Side-chain replacements in an antibody Fv directed at CutA

An aspartate in a loop of the bacterial divalent-cation tolerance protein CutA is the most distinctive residue of this site, touched by both chains of the starting antibody Fv. Nearby lie strands bearing aromatic and acidic side chains, and the end of a helix. All structures here are modeled, and every verdict on binding is a prediction drawn from them, not a measurement.

Target sequence: MSHSTRMLFCTCGDEQEASALAHYLIEEKLAACVNIIPKVQSVYEWNGKVESDTELLLIIKTSKLKLQSLKDAIKQKHSYDSPELISFKIDDGLPEYLSWIEAQTK

Starting Fv: VH: QVQLVQSGAEVKKPGASVKVSCKAFGYTFTKGGIHWVRQAPGQGLEWVGWINANSGNTNYAQKFQGRVTMTRDTSISTAYMELSRLRSDDTAVYYCARAPIKSNRFDIWGQGTMVTVSS VL: DIQMTQSPSSVSASVGDRVTIACRASESISTLLNWYQQRPGKAPQLLIYAASSLASGVPSRFSGSGSGTDFTLTINSLQPEDFATYYCQQSYEASLTFGGGTKLEIK

Numbering is sequential along each chain. Antibody residues carry VH or VL, and unprefixed residues belong to CutA, whose loop aspartate is D81. Each candidate is built on and compared with the template, the best design up to that point.

VL L54->F, in CDR-L2, leaves the calculation essentially indifferent. The leucine hydrogen-bonds to Q76 through its backbone, whereas the phenylalanine makes no lasting contact, and VH S103 and VH R105 also lose hydrogen bonds. The contacts do not explain why these losses cost so little. The starting Fv remains the template.

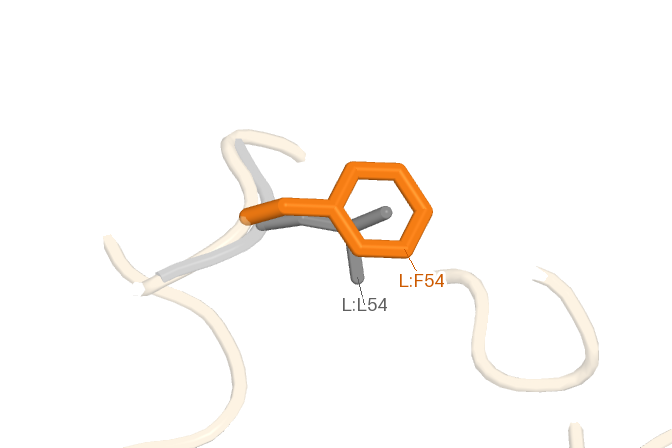
VL L54->F, with the old binder laid onto the new pose, the old side chain gray and the new one orange; target residues, blue in close-ups, are too distant to be drawn. The close-ups each come from a single predicted structure, whose polar contacts are dashed; some don't hold up in repeat predictions, and the text doesn't count them.

A candidate combining VH I101->L, VL S53->R and VL A94->S is strongly favored by the calculation. VL S53 only grazes K75 and Q76, but the arginine lies against Q76 and hydrogen-bonds to the backbone of K75, Q76 and H78. Helix ends of this kind expose carbonyl oxygens that suit a long, positively charged donor. VH L101 and VL S94 rest on Y80 and N47, respectively, like their predecessors, while packing on W46 shifts from VH W50 and VH N52 to VH N104. The arginine offers a plausible explanation, though this comparison cannot apportion credit. All three replacements enter the template.

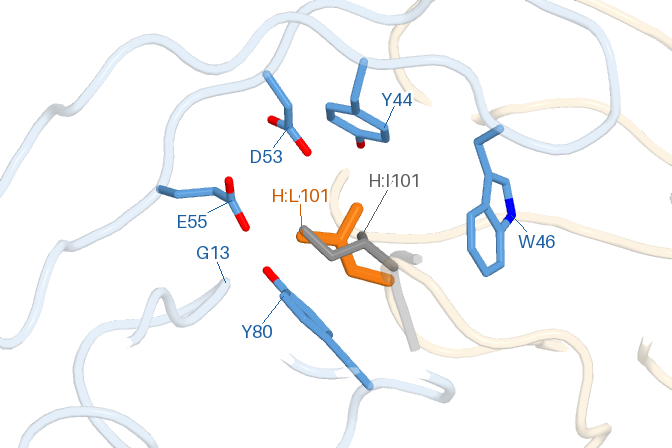
VH I101->L among Y44, W46, E55 and Y80.

The calculation disfavors VH N57->D paired with VH R105->E. The asparagine hydrogen-bonds to E51 and the V50 backbone, and the arginine forms a salt bridge with D81 and a hydrogen bond to the S79 backbone. The replacements lose these bonds and put negative charges beside E51 and D81. Repulsion is a likely cost at either position, and neither replacement is kept.

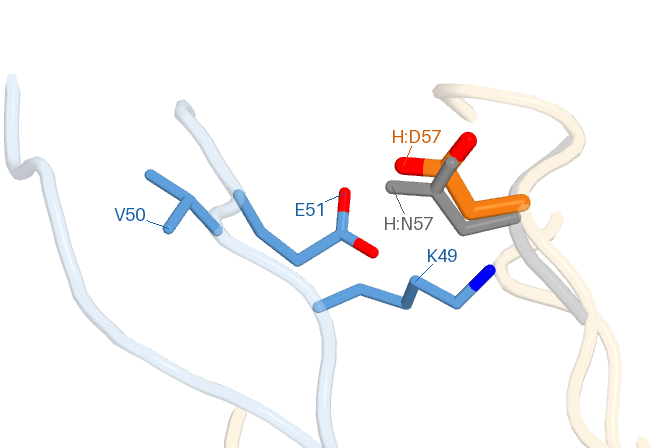
VH N57->D beside K49, V50 and E51.

VH K31->N with VH K102->V is strongly disfavored. The candidate cannot be placed reliably on CutA, so only the template's contacts offer clues. There, VH K31 hydrogen-bonds to the backbone of G13 and T54, while VH K102 lies against Y44, W46 and Y80 and pairs with E55. Valine has neither the reach nor the charge for that role, and asparagine may be too short for the other. Both lysines stay.

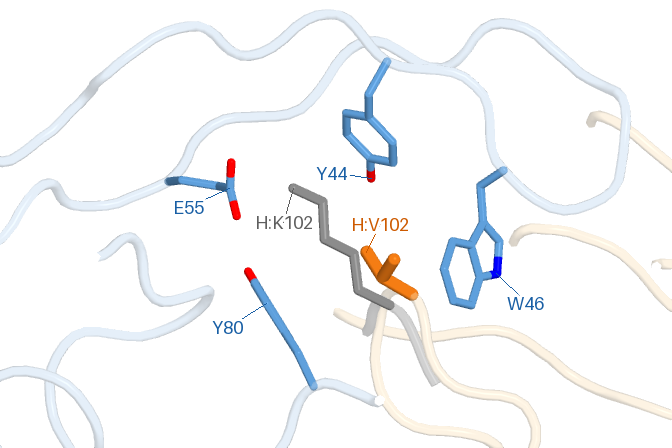
VH K102->V near Y44, W46, E55 and Y80, with the candidate laid onto the template's pose.

Together, VH N104->F, VH R105->Q and VL S94->W are heavily disfavored, and no trustworthy binding geometry emerges. In the template, VH N104 sits against W46 and hydrogen-bonds to N47, which VL S94 also touches. Bulky rings may crowd this area, while glutamine gives up the charge that pairs with D81. These effects cannot be separated, and the template stands.

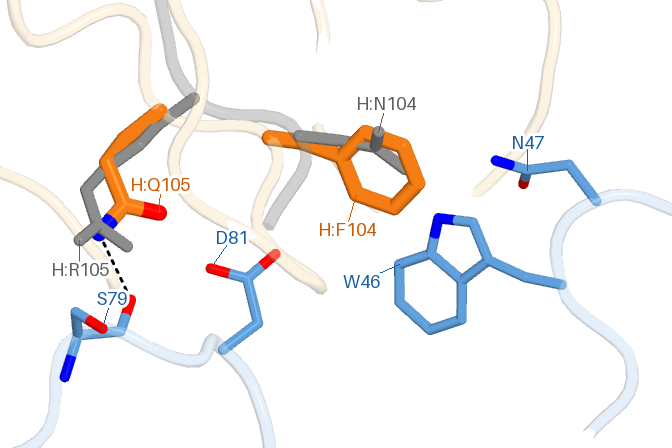
VH N104->F and VH R105->Q with W46, N47, S79 and D81.

VL S91->G, in CDR-L3, is favored by the calculation. Serine and glycine both merely brush D81, so the contacts do not account for the gain. Removing the side chain may ease local crowding or free the loop's backbone. The glycine is carried forward.

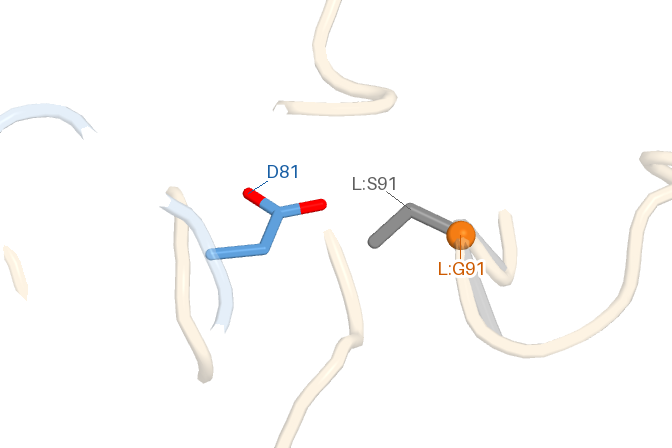
VL S91->G near D81.

With VH S55->R and VH S103->N, the candidate is strongly disfavored, and its position on CutA is uncertain. In the template, VH S55 hydrogen-bonds to E51, and VH S103 has only glancing contact with W46, S79 and D81. One or both positions may lack room for a larger residue, even though arginine complements E51 in charge. Both serines are retained.

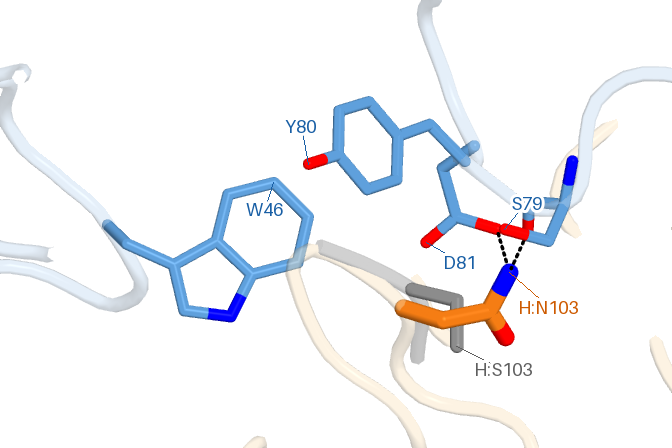
VH S103->N amid W46, S79, Y80 and D81.

The pair VH R105->L and VL L32->R is disfavored by a wide margin. VH L105 loses the salt bridge to D81 and the hydrogen bond to the S79 backbone. VL R32 rests on D81, as the leucine does, and adds a hydrogen bond to S82, but forms no salt bridge. A positive charge near D81 apparently needs suitable geometry as well as proximity. The template is unchanged.

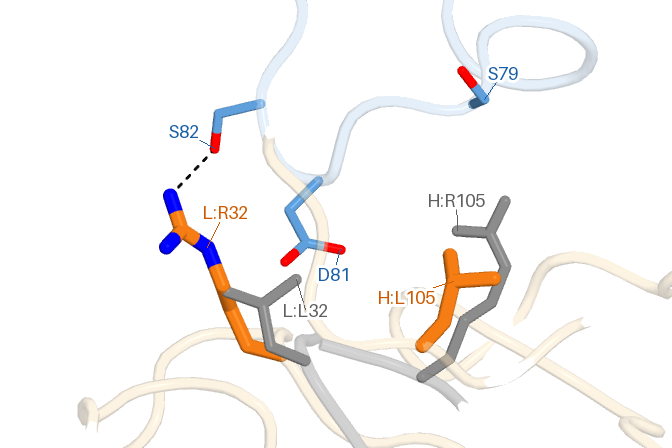
VL L32->R and VH R105->L around S79, D81 and S82.

On its own, VL R53->N is strongly disfavored by the calculation. The asparagine scarcely reaches K75 and Q76, and the arginine's hydrogen bonds to the backbone of K75, Q76 and H78 disappear. Polarity alone thus seems insufficient at the helix end, where length and probably charge matter. VL R53 stays.

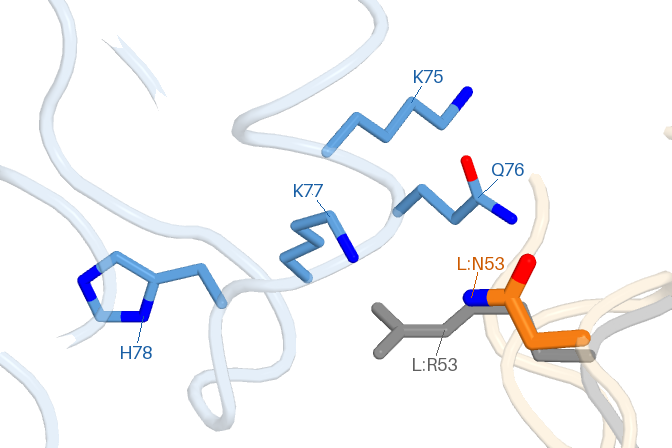
VL R53->N facing K75, Q76, K77 and H78.

VH L101->I with VL R53->S, restoring two starting residues, is also strongly disfavored. Either aliphatic side chain lies against Y80, but the serine loses the arginine's hold on the helix end. That loss is the likelier cause, given the asparagine result, and new contacts from VH N52 and VH S103 do not offset it. Neither replacement is adopted.

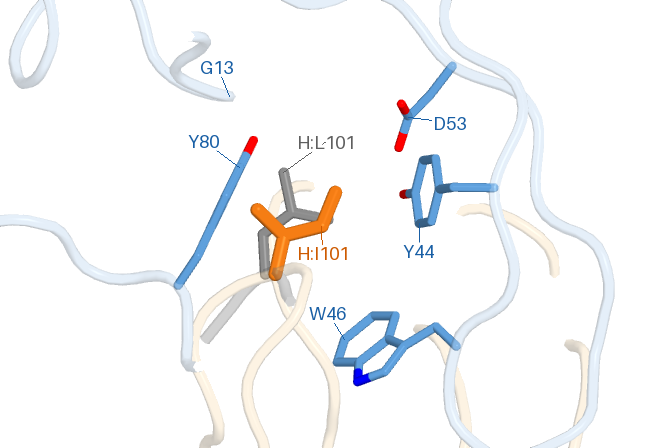
VH L101->I with Y44, W46, D53 and Y80.

VH T58->Q, in CDR-H2, is neither favored nor disfavored. The threonine's backbone hydrogen-bonds to K49, which the glutamine only skims. That bond appears to contribute little, and the template keeps its threonine.

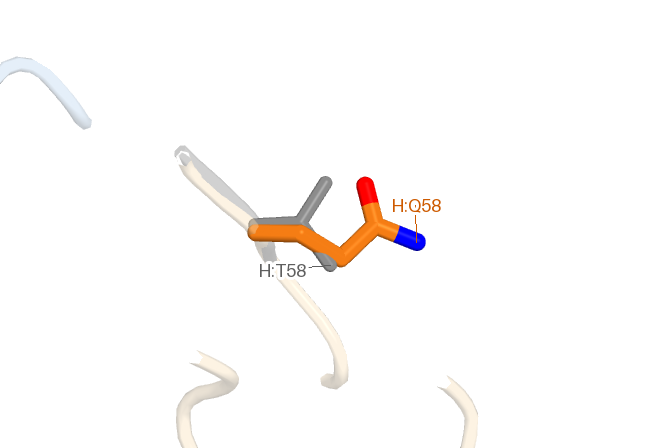
VH T58->Q, with no target residue near enough to be drawn.

Combining VH N52->R with VL S94->A gives a candidate that the calculation favors. The asparagine hydrogen-bonds to E51, whereas the arginine forms salt bridges with both E51 and D53, acids on the same face of a strand. VL A94 touches N47 as the serine does. Elsewhere, VH W50 regains contact with K49 and VH N104 adds a hydrogen bond to W46. Charge pairing is a reasonable explanation, although neither replacement is tested alone. Both join the template.

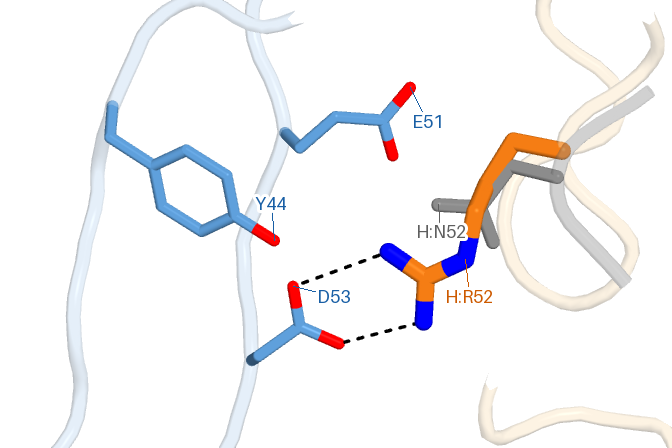
VH N52->R alongside Y44, E51 and D53.

VH R52->N, VL I29->V and VL R53->N are jointly disfavored, and by a large margin. The salt bridges to E51 and D53 give way to a hydrogen bond with E51, and the bonds at the helix end are lost. Neither VL I29 nor VL V29 steadily touches CutA. Because VL R53->N is very costly alone, this candidate does not establish the worth of VH R52. The template is retained.

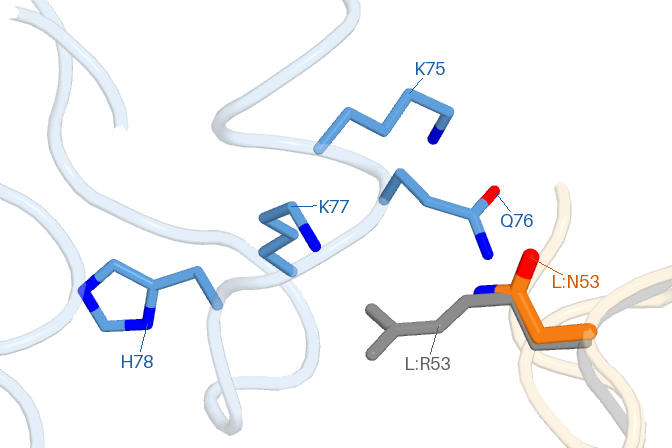
VL R53->N in the triple replacement, with K75, Q76, K77 and H78.

The calculation disfavors VL R53->A. Alanine makes no persistent contact with CutA, again suggesting that the arginine's reach to the helix end matters. The penalty is milder than for asparagine, though the templates differ and the contacts do not explain the gap. The arginine remains.

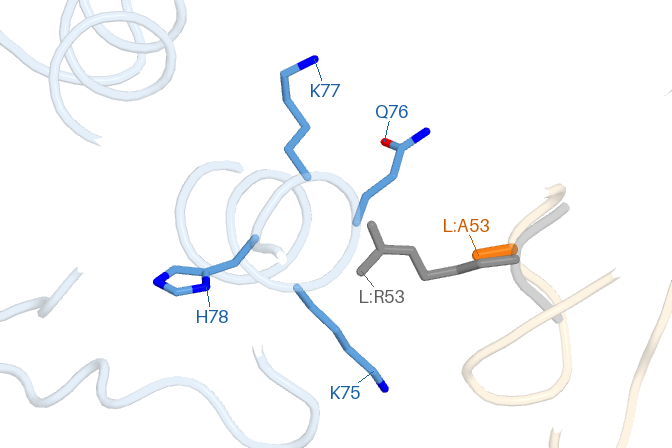
VL R53->A opposite K75, Q76, K77 and H78.

VH N57->H comes out about level with the template. Histidine reproduces the asparagine's contact with K49 and its hydrogen bonds to E51 and the V50 backbone, although the VH T58 backbone bond to K49 is lost. The position seems to accept a neutral donor, which the aspartate tried earlier is not. The replacement is not carried forward.

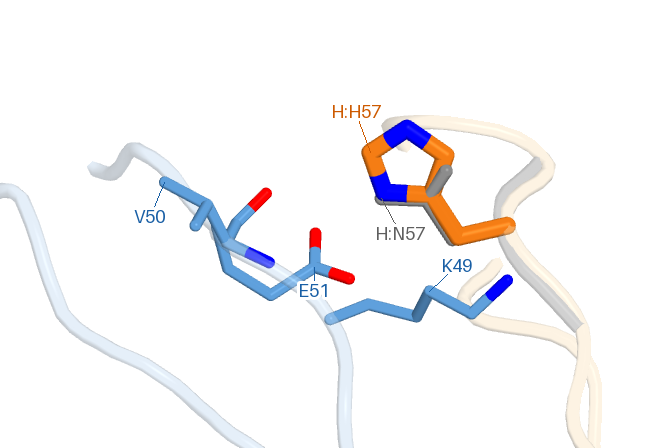
VH N57->H next to K49, V50 and E51.

The best design overall carries VH N52->R, VH I101->L, VL S53->R and VL S91->G. The calculation strongly favors it over the starting Fv and models its interface with confidence.

Final Fv: VH: QVQLVQSGAEVKKPGASVKVSCKAFGYTFTKGGIHWVRQAPGQGLEWVGWIRANSGNTNYAQKFQGRVTMTRDTSISTAYMELSRLRSDDTAVYYCARAPLKSNRFDIWGQGTMVTVSS VL: DIQMTQSPSSVSASVGDRVTIACRASESISTLLNWYQQRPGKAPQLLIYAASRLASGVPSRFSGSGSGTDFTLTINSLQPEDFATYYCQQGYEASLTFGGGTKLEIK

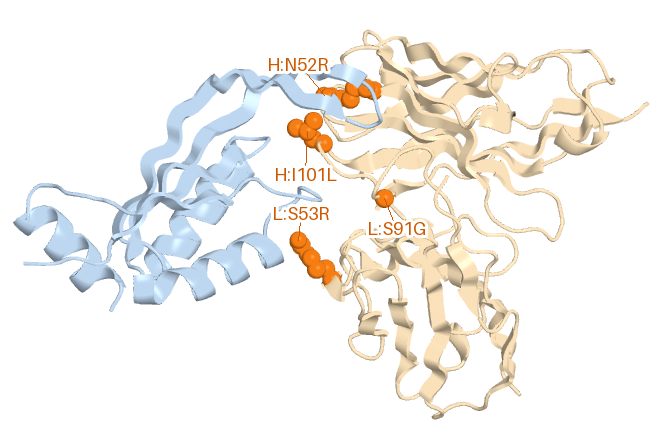
The final complex, with CutA pale blue, the Fv pale orange and side chains that differ from the start as orange spheres.

The predictions favor a binder that presents long, positively charged side chains to CutA's acids and exposed backbone. The clearest case is VL R53 at the helix end spanning K75 to H78. Combined replacements also support VH R105 at D81, VH R52 at E51 and D53, VH K102 reaching past Y44 and Y80 to E55, and possibly VH K31 at the G13 and T54 backbone. Around these, the preferred design has an aliphatic residue at VH 101 against Y80, a neutral donor at VH 57, compact polar residues at VH 55, VH 103 and VH 104, a small residue at VL 94, and glycine at VL 91. The predictions argue against placing acids opposite E51 or D81, shortening the basic side chains, moving the charge from VH 105 to VL 32, and adding bulk around W46 and N47.